# Reshaping a nanobody against a DUF4279 protein

The target is a DUF4279 domain-containing protein from Alphaproteobacteria. The site consists mostly of strands, with some adjoining loops, and mixes aromatic side chains with charged ones.

Target sequence: MVALRIFGDPLDPDEITQRLGIEPTGWARKGDTRRTASGRDVVAWSGSWRLDAGIPGDLNTQIGALLTRLPSDPSLWRELSHRYQCDVFCGLFLREGNEGTELQPQILSMLGERGLPLGLDIYGLAD

Starting nanobody: QVQLQESGGGTVQPGGSLKLSCSAAPEPGYRVVGMGWFRQAPGQEREFVAGIQWFRGYTYYADSVKGRFTISRDNAMNAVYLQMNSVKAEDTAVYYCAALVALDIRDPYNVEQYWGQGTQVTVSS

Residues are numbered sequentially along each chain, without an antibody numbering scheme. All structures and effects come from comparing computed models, and none is measured.

At the start, the nanobody's CDR2 loop meets target Phe7, Asp87 and Phe89, its framework touches target Trp45, and its CDR3 loop spans from target Arg40 to Tyr123. Each candidate adds mutations to the parent, the best design so far.

## G51D + Y109D

Next to the parent, G51D + Y109D is predicted to bind far worse, and it has no reliable placement on the target. In the parent, CDR2's Gly51 grazes target Trp45, while CDR3's Tyr109 lies against target Arg50 and makes a backbone hydrogen bond to Arg34. Either an acid beside the tryptophan or the lost ring could be responsible.

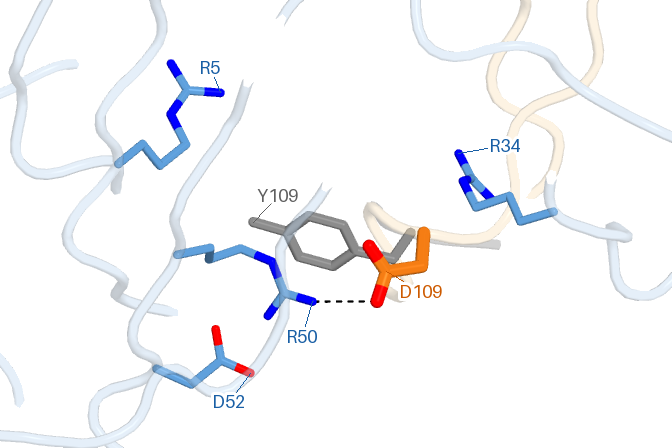
Y109D near target Arg5, Arg34 and Arg50, with the old side chain gray, the new one orange and target residues blue. These views use one predicted model apiece and draw its polar contacts as dashes; the text counts only contacts that most of the models share.

## R31Y + R106F

Against the parent, R31Y + R106F is predicted to leave binding about the same. In CDR1, Tyr31 keeps target Tyr123 and adds Phe93. In CDR3, Phe106 trades target Phe93 for Met1, Ala3, Arg50, Phe89 and a backbone hydrogen bond to Arg5. The nanobody shifts, gaining salt bridges to target Arg50 but losing framework contacts with Trp45. These changes may cancel, and the parent stays.

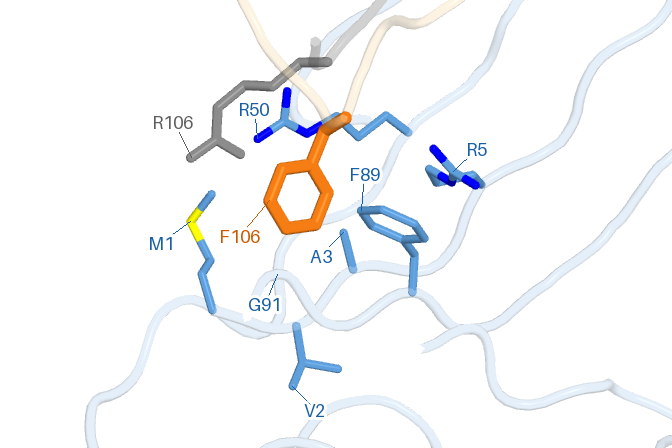
R106F near target Met1, Arg5, Arg50 and Phe89, with the old binder laid onto the new pose.

## F55L + L100Y

In simulations of the complex, F55L + L100Y is predicted to bind far less favorably than the parent and is dropped. Its position is uncertain, so only the old contacts offer clues. CDR2's Phe55 covers target Arg5, Phe89 and Gly119 through Asp121, a surface leucine may fill poorly. CDR3's Leu100 touches target Trp45, where tyrosine may be too bulky.

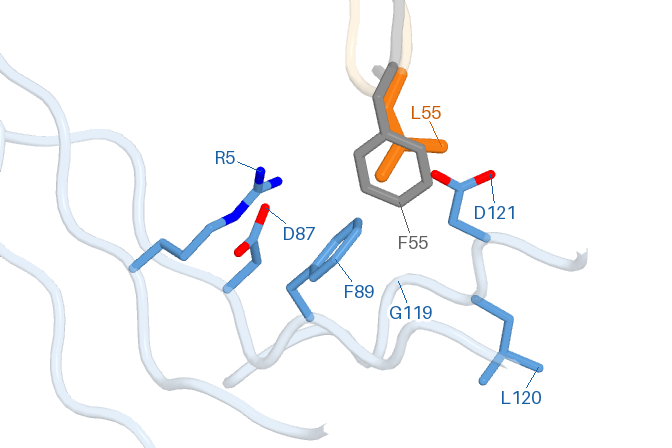
F55L beside target Arg5, Phe89 and Gly119 through Asp121.

## P108L + Y109F

Set against the parent, P108L + Y109F is a stronger predicted binder. In CDR3, Pro108 meets only target Met1, whereas leucine also reaches Phe89 and Tyr123. Binder Phe109 loses the backbone hydrogen bond to target Arg34 but keeps Arg50 and adds Met1, Ala3, Arg5 and Phe89. Broader nonpolar packing plausibly explains the gain, and both mutations carry forward.

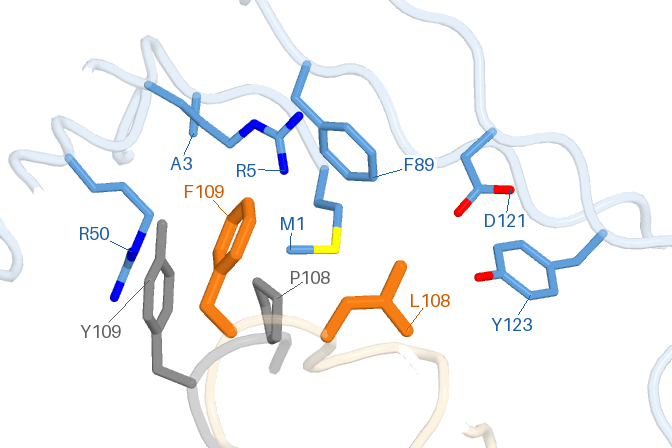
P108L and Y109F among target Met1, Arg50, Phe89 and Tyr123.

## E112M + Y114W

With E112M + Y114W, predicted binding gets worse, so the parent stays. In CDR3, Glu112 hydrogen-bonds to target Thr36 and Ser38. Methionine still touches target Thr36 and Arg40 but loses those bonds, which is the likely cost. Binder Trp114 rests against target Arg40, as the tyrosine does.

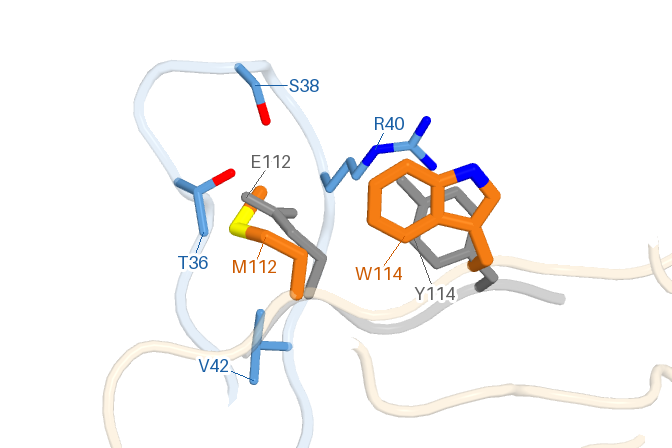
E112M and Y114W beside target Thr36, Ser38 and Arg40.

## L100K + N110D

Next to the parent, L100K + N110D is predicted to bind better, and it becomes the new parent. Binder Lys100 preserves leucine's contact with target Trp45 and adds a hydrogen bond to the Val43 backbone. Lysine suits such a spot because its nonpolar stem ends in a hydrogen-bond donor. CDR3 position 110 has no steady target contact before or after, though an indirect contribution is possible.

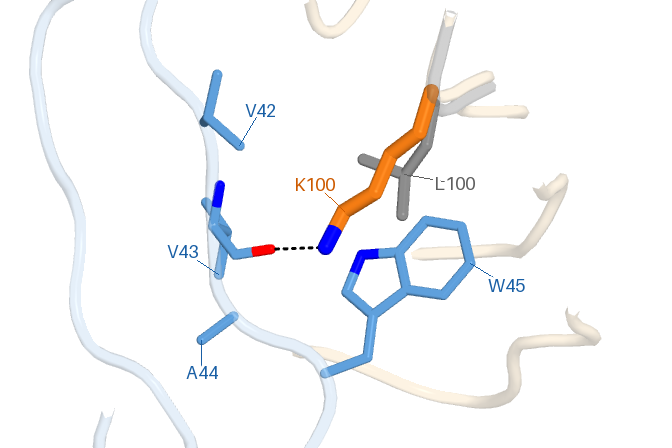
L100K beside target Val43 and Trp45.

## R106V + E112Y

R106V + E112Y is predicted to make a far poorer binder than the parent, and no dependable complex emerges. The parent's Arg106 only brushes the target, while its Glu112 bonds to target Thr36 and Ser38. Replacing that acid with a large ring is therefore the more obvious suspect. Neither mutation is kept.

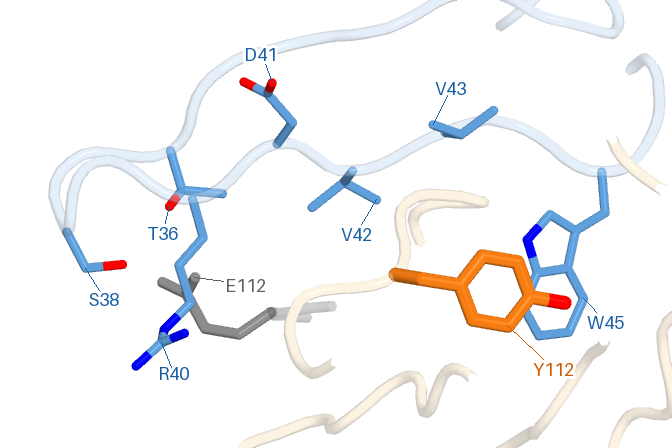
E112Y near target Thr36, Ser38 and Arg40, with the variant laid onto the parent's pose.

## G36V + L108Y

In simulations, G36V + L108Y is predicted to bind far less favorably than the parent, with no trustworthy arrangement, and is discarded. In the parent, CDR1's Gly36 lies at the edge of target Trp45, and Leu108 sits among target Met1, Phe89, Phe93 and Tyr123. Both mutations add bulk, so crowding is possible at either place.

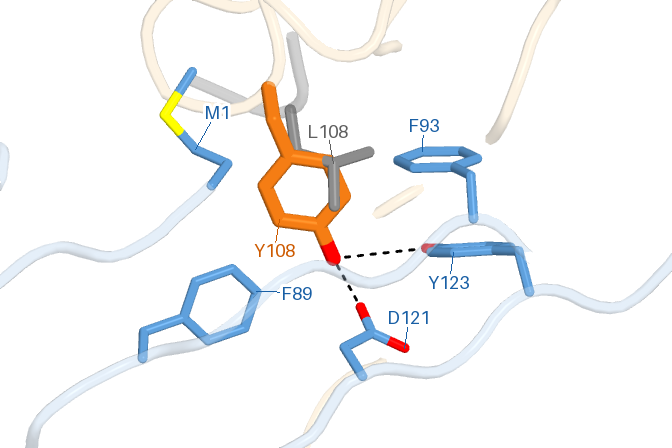
L108Y among target Met1, Phe89, Phe93 and Tyr123.

## M35F + L108Y

Set against the parent, M35F + L108Y is a weaker predicted binder and is not kept. CDR1 position 35 only skims target Trp45 with either side chain. Binder Tyr108 gains a hydrogen bond to target Asp121 but gives up Met1 and Phe93. Both candidates carrying L108Y lose ground, suggesting that leucine fits better, although neither tests it alone.

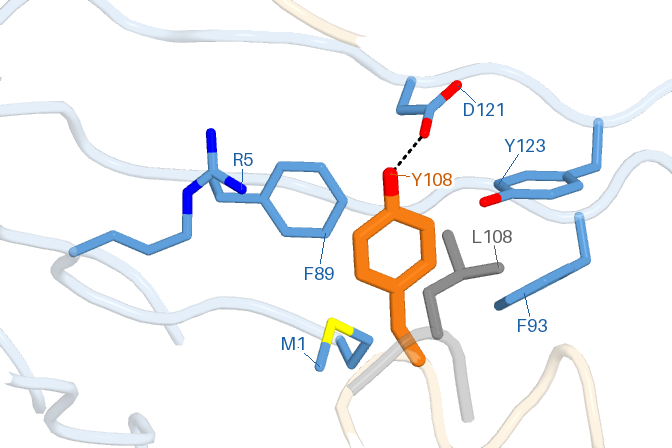
L108Y beside target Phe89, Asp121 and Tyr123.

## Y58L + Y114A

With Y58L + Y114A, predicted binding gets far worse, and the parent stands. CDR2's Leu58 retains the tyrosine's contacts with target Phe7 and Gln85, but binder Ala114 no longer reaches target Arg40. Losing a ring against that arginine may be costly, and leucine may also cover its patch less fully.

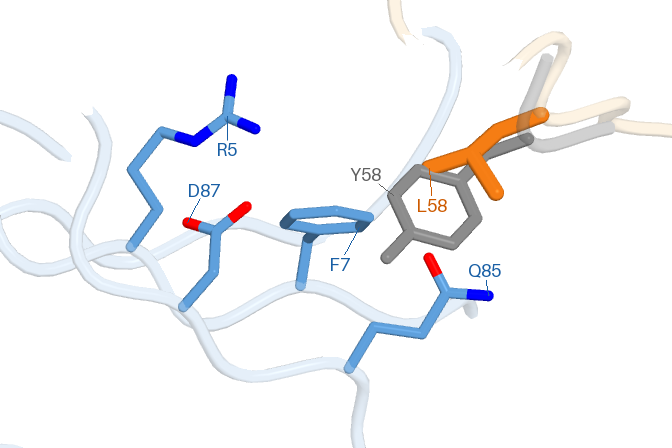
Y58L beside target Phe7 and Gln85.

## G34E + F109Y

Next to the parent, G34E + F109Y is predicted to bind better. CDR1's Glu34 lies against target Trp45, which glycine hardly reaches. Restoring binder Tyr109 narrows that position's contacts to target Arg5 and Arg50. Elsewhere, binder Arg31 gains a salt bridge to target Asp121 and a hydrogen bond to Tyr123, so part of the benefit may be indirect. Both mutations carry forward.

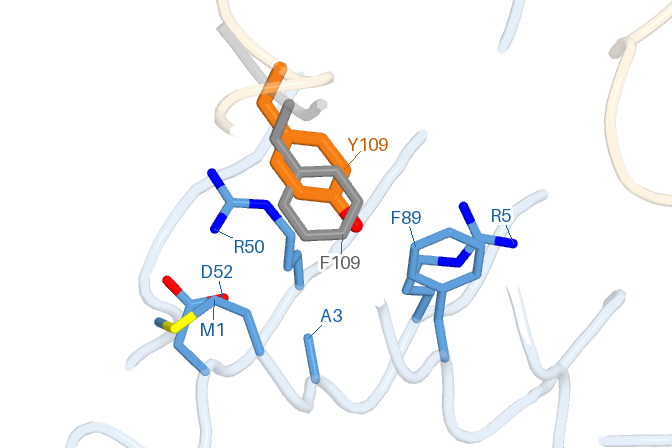
F109Y near target Arg5, Arg50 and Phe89.

## E34G + Q53M

Against the parent, E34G + Q53M is predicted to give a poorer binder. CDR2 position 53 switches from target Phe7 to Trp45, while binder Gly34 largely lets go of that tryptophan. Binder Arg31 also loses its polar links to target Asp121 and Tyr123. The methionine's new contact apparently cannot compensate, and the parent stays.

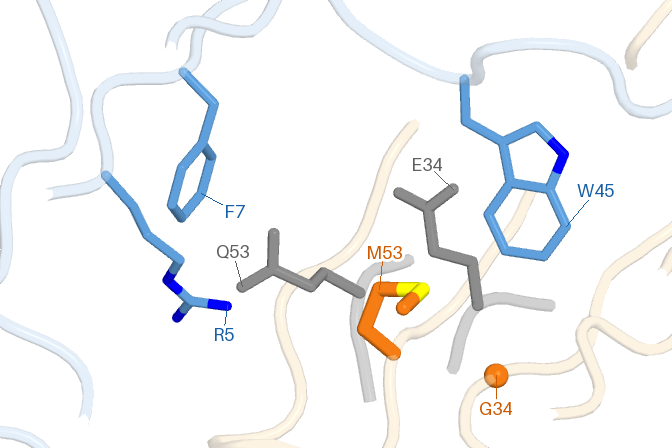
E34G and Q53M near target Phe7 and Trp45.

## E34G + F55Y

In the modelled complex, E34G + F55Y is predicted to bind far less favorably than the parent and is dropped. Again binder position 34 retreats from target Trp45, and binder Arg31 loses its polar links. Binder Tyr55 exchanges target Leu120 for Arg5. The steeper fall than with E34G + Q53M hints that a hydroxyl is unwelcome on this ring.

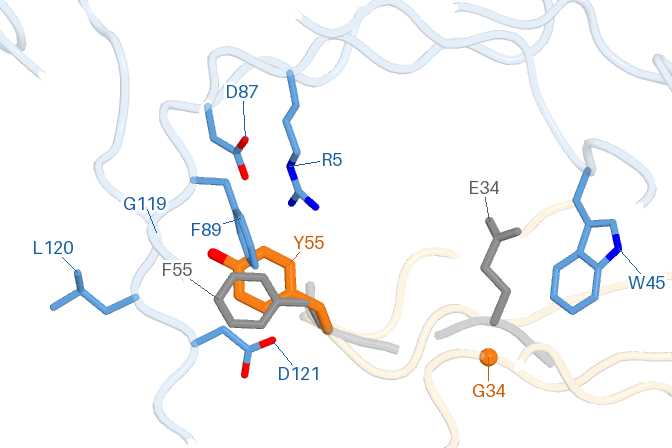
E34G and F55Y with target Trp45, Phe89, Leu120 and Asp121.

## F55N + R106S

Set against the parent, F55N + R106S is a weaker predicted binder. Binder Asn55 hydrogen-bonds to target Asp121 but abandons Phe89, Gly119 and Leu120. Binder Ser106 loses target Phe93 and only grazes Met1. The new bond seems a poor exchange for so much packing, and neither mutation is kept.

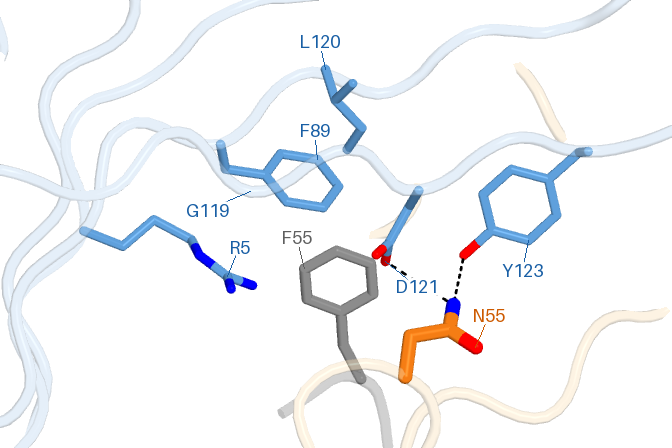
F55N beside target Phe89 and Gly119 through Asp121.

## G51P + I105K

With G51P + I105K, predicted binding gets better. Binder Pro51 turns glycine's glancing contact with target Trp45 into closer packing. CDR3's Lys105 keeps isoleucine's contacts with target Phe93 and Tyr123 and extends to Asp127, hydrogen-bonding to its backbone. Either addition could help, and the pair enters the parent.

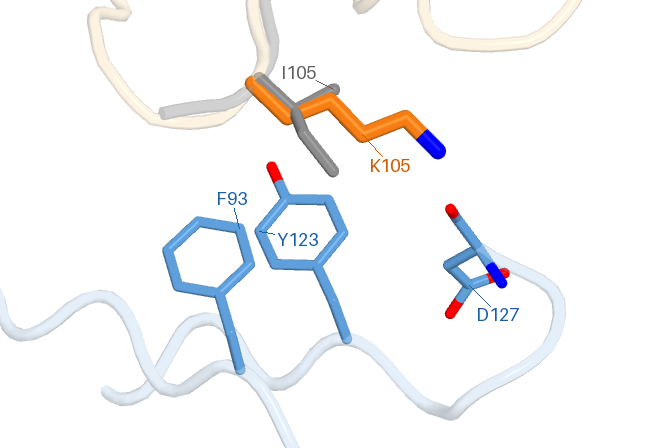
I105K beside target Phe93, Tyr123 and Asp127.

## Y109V + Q113F

Next to the parent, Y109V + Q113F is predicted to bind far worse and cannot be placed reliably. Valine removes the ring that meets target Arg5 and Arg50. CDR3's Gln113 touches target Val42 and Trp45 and bonds to the Val43 backbone, a bond that a phenylalanine side chain cannot make. Either loss could matter, and the parent stays.

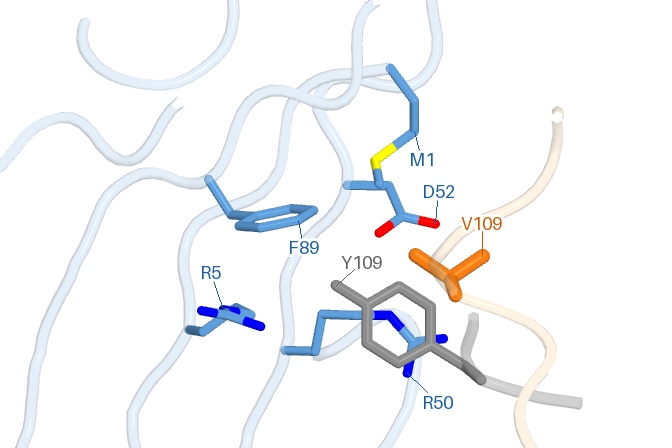
Y109V near target Arg5 and Arg50.

## A98V + Y109M

A98V + Y109M is predicted to leave a far poorer binder than the parent and is discarded. CDR3 position 98 touches target Trp45 either way, while binder Met109 keeps target Arg50 but loses Arg5. Binder Arg56 and Lys105 also lose their hydrogen bonds to the target backbone. The missing ring or valine's extra bulk may unsettle the wider interface.

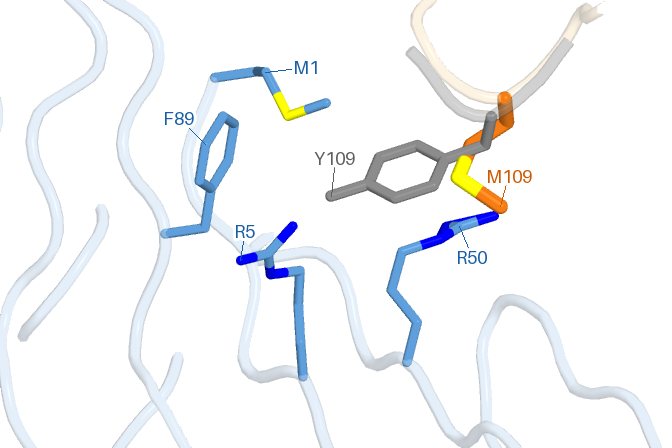
Y109M near target Arg5, Arg50 and Phe89.

## E34W + K100V

In simulations, E34W + K100V is predicted to bind less favorably than the parent, which is retained. Binder Trp34 keeps target Trp45 and adds Ser46. Binder Val100 still touches target Trp45 but loses lysine's hydrogen bond to the Val43 backbone, a loss that the added aromatic surface may be unable to repay.

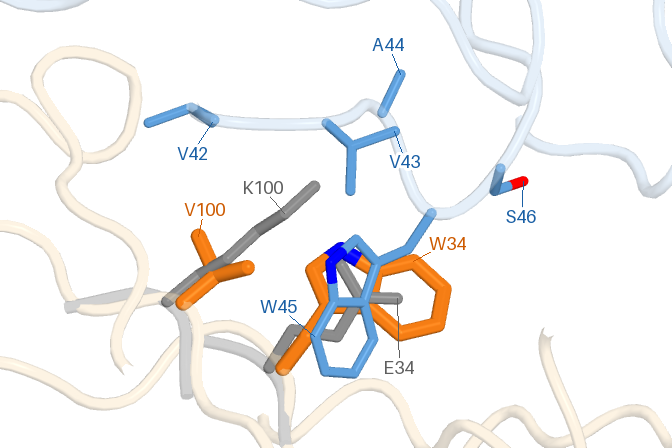
E34W and K100V near target Val43, Trp45 and Ser46.

## The resulting design

The best design is the G51P + I105K candidate, predicted to bind far better than the starting nanobody. Altogether it carries G34E + G51P + L100K + I105K + P108L + N110D, with position 109 back at its original tyrosine.

Final sequence: QVQLQESGGGTVQPGGSLKLSCSAAPEPGYRVVEMGWFRQAPGQEREFVAPIQWFRGYTYYADSVKGRFTISRDNAMNAVYLQMNSVKAEDTAVYYCAAKVALDKRDLYDVEQYWGQGTQVTVSS

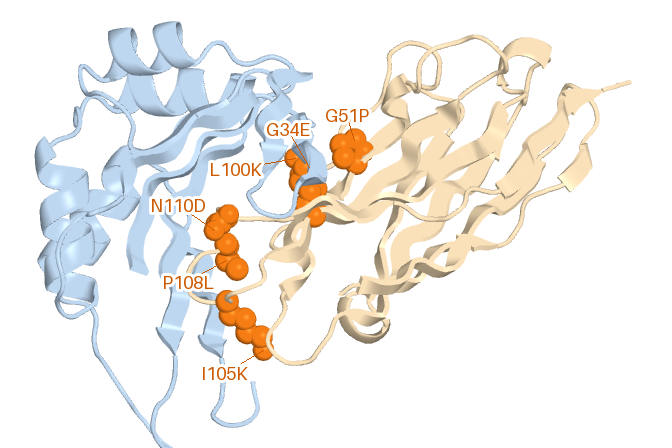
The final complex, with the target pale blue, the binder pale orange and side chains that differ from the start as orange spheres.

## What this target wants from a binder

Because the mutations come in pairs, preferences at single positions are inferences. The predictions favor surrounding target Trp45, with binder Glu34 and Pro51 joining framework Phe38 and Phe48. They also favor lysines at binder positions 100 and 105, which lie against aromatic rings while bonding to the target backbone.

Around target Phe89, the preferred binder residues are nonpolar Phe55 and Leu108. Aromatic rings suit the target's arginines: tyrosine or phenylalanine at binder position 109 for Arg5 and Arg50, and tyrosine at 114 for Arg40. The models also favor keeping the polar links from binder Glu112 to target Thr36 and Ser38, from binder Gln113 to target Val43, and from binder Arg31 and Arg56 to target Asp121 and Asp87, respectively.

The predictions disfavor removing the rings at binder positions 55, 109 and 114, placing tyrosine at 55 or 108, and exchanging the hydrogen-bonding side chains at 100, 112 and 113 for more hydrophobic ones.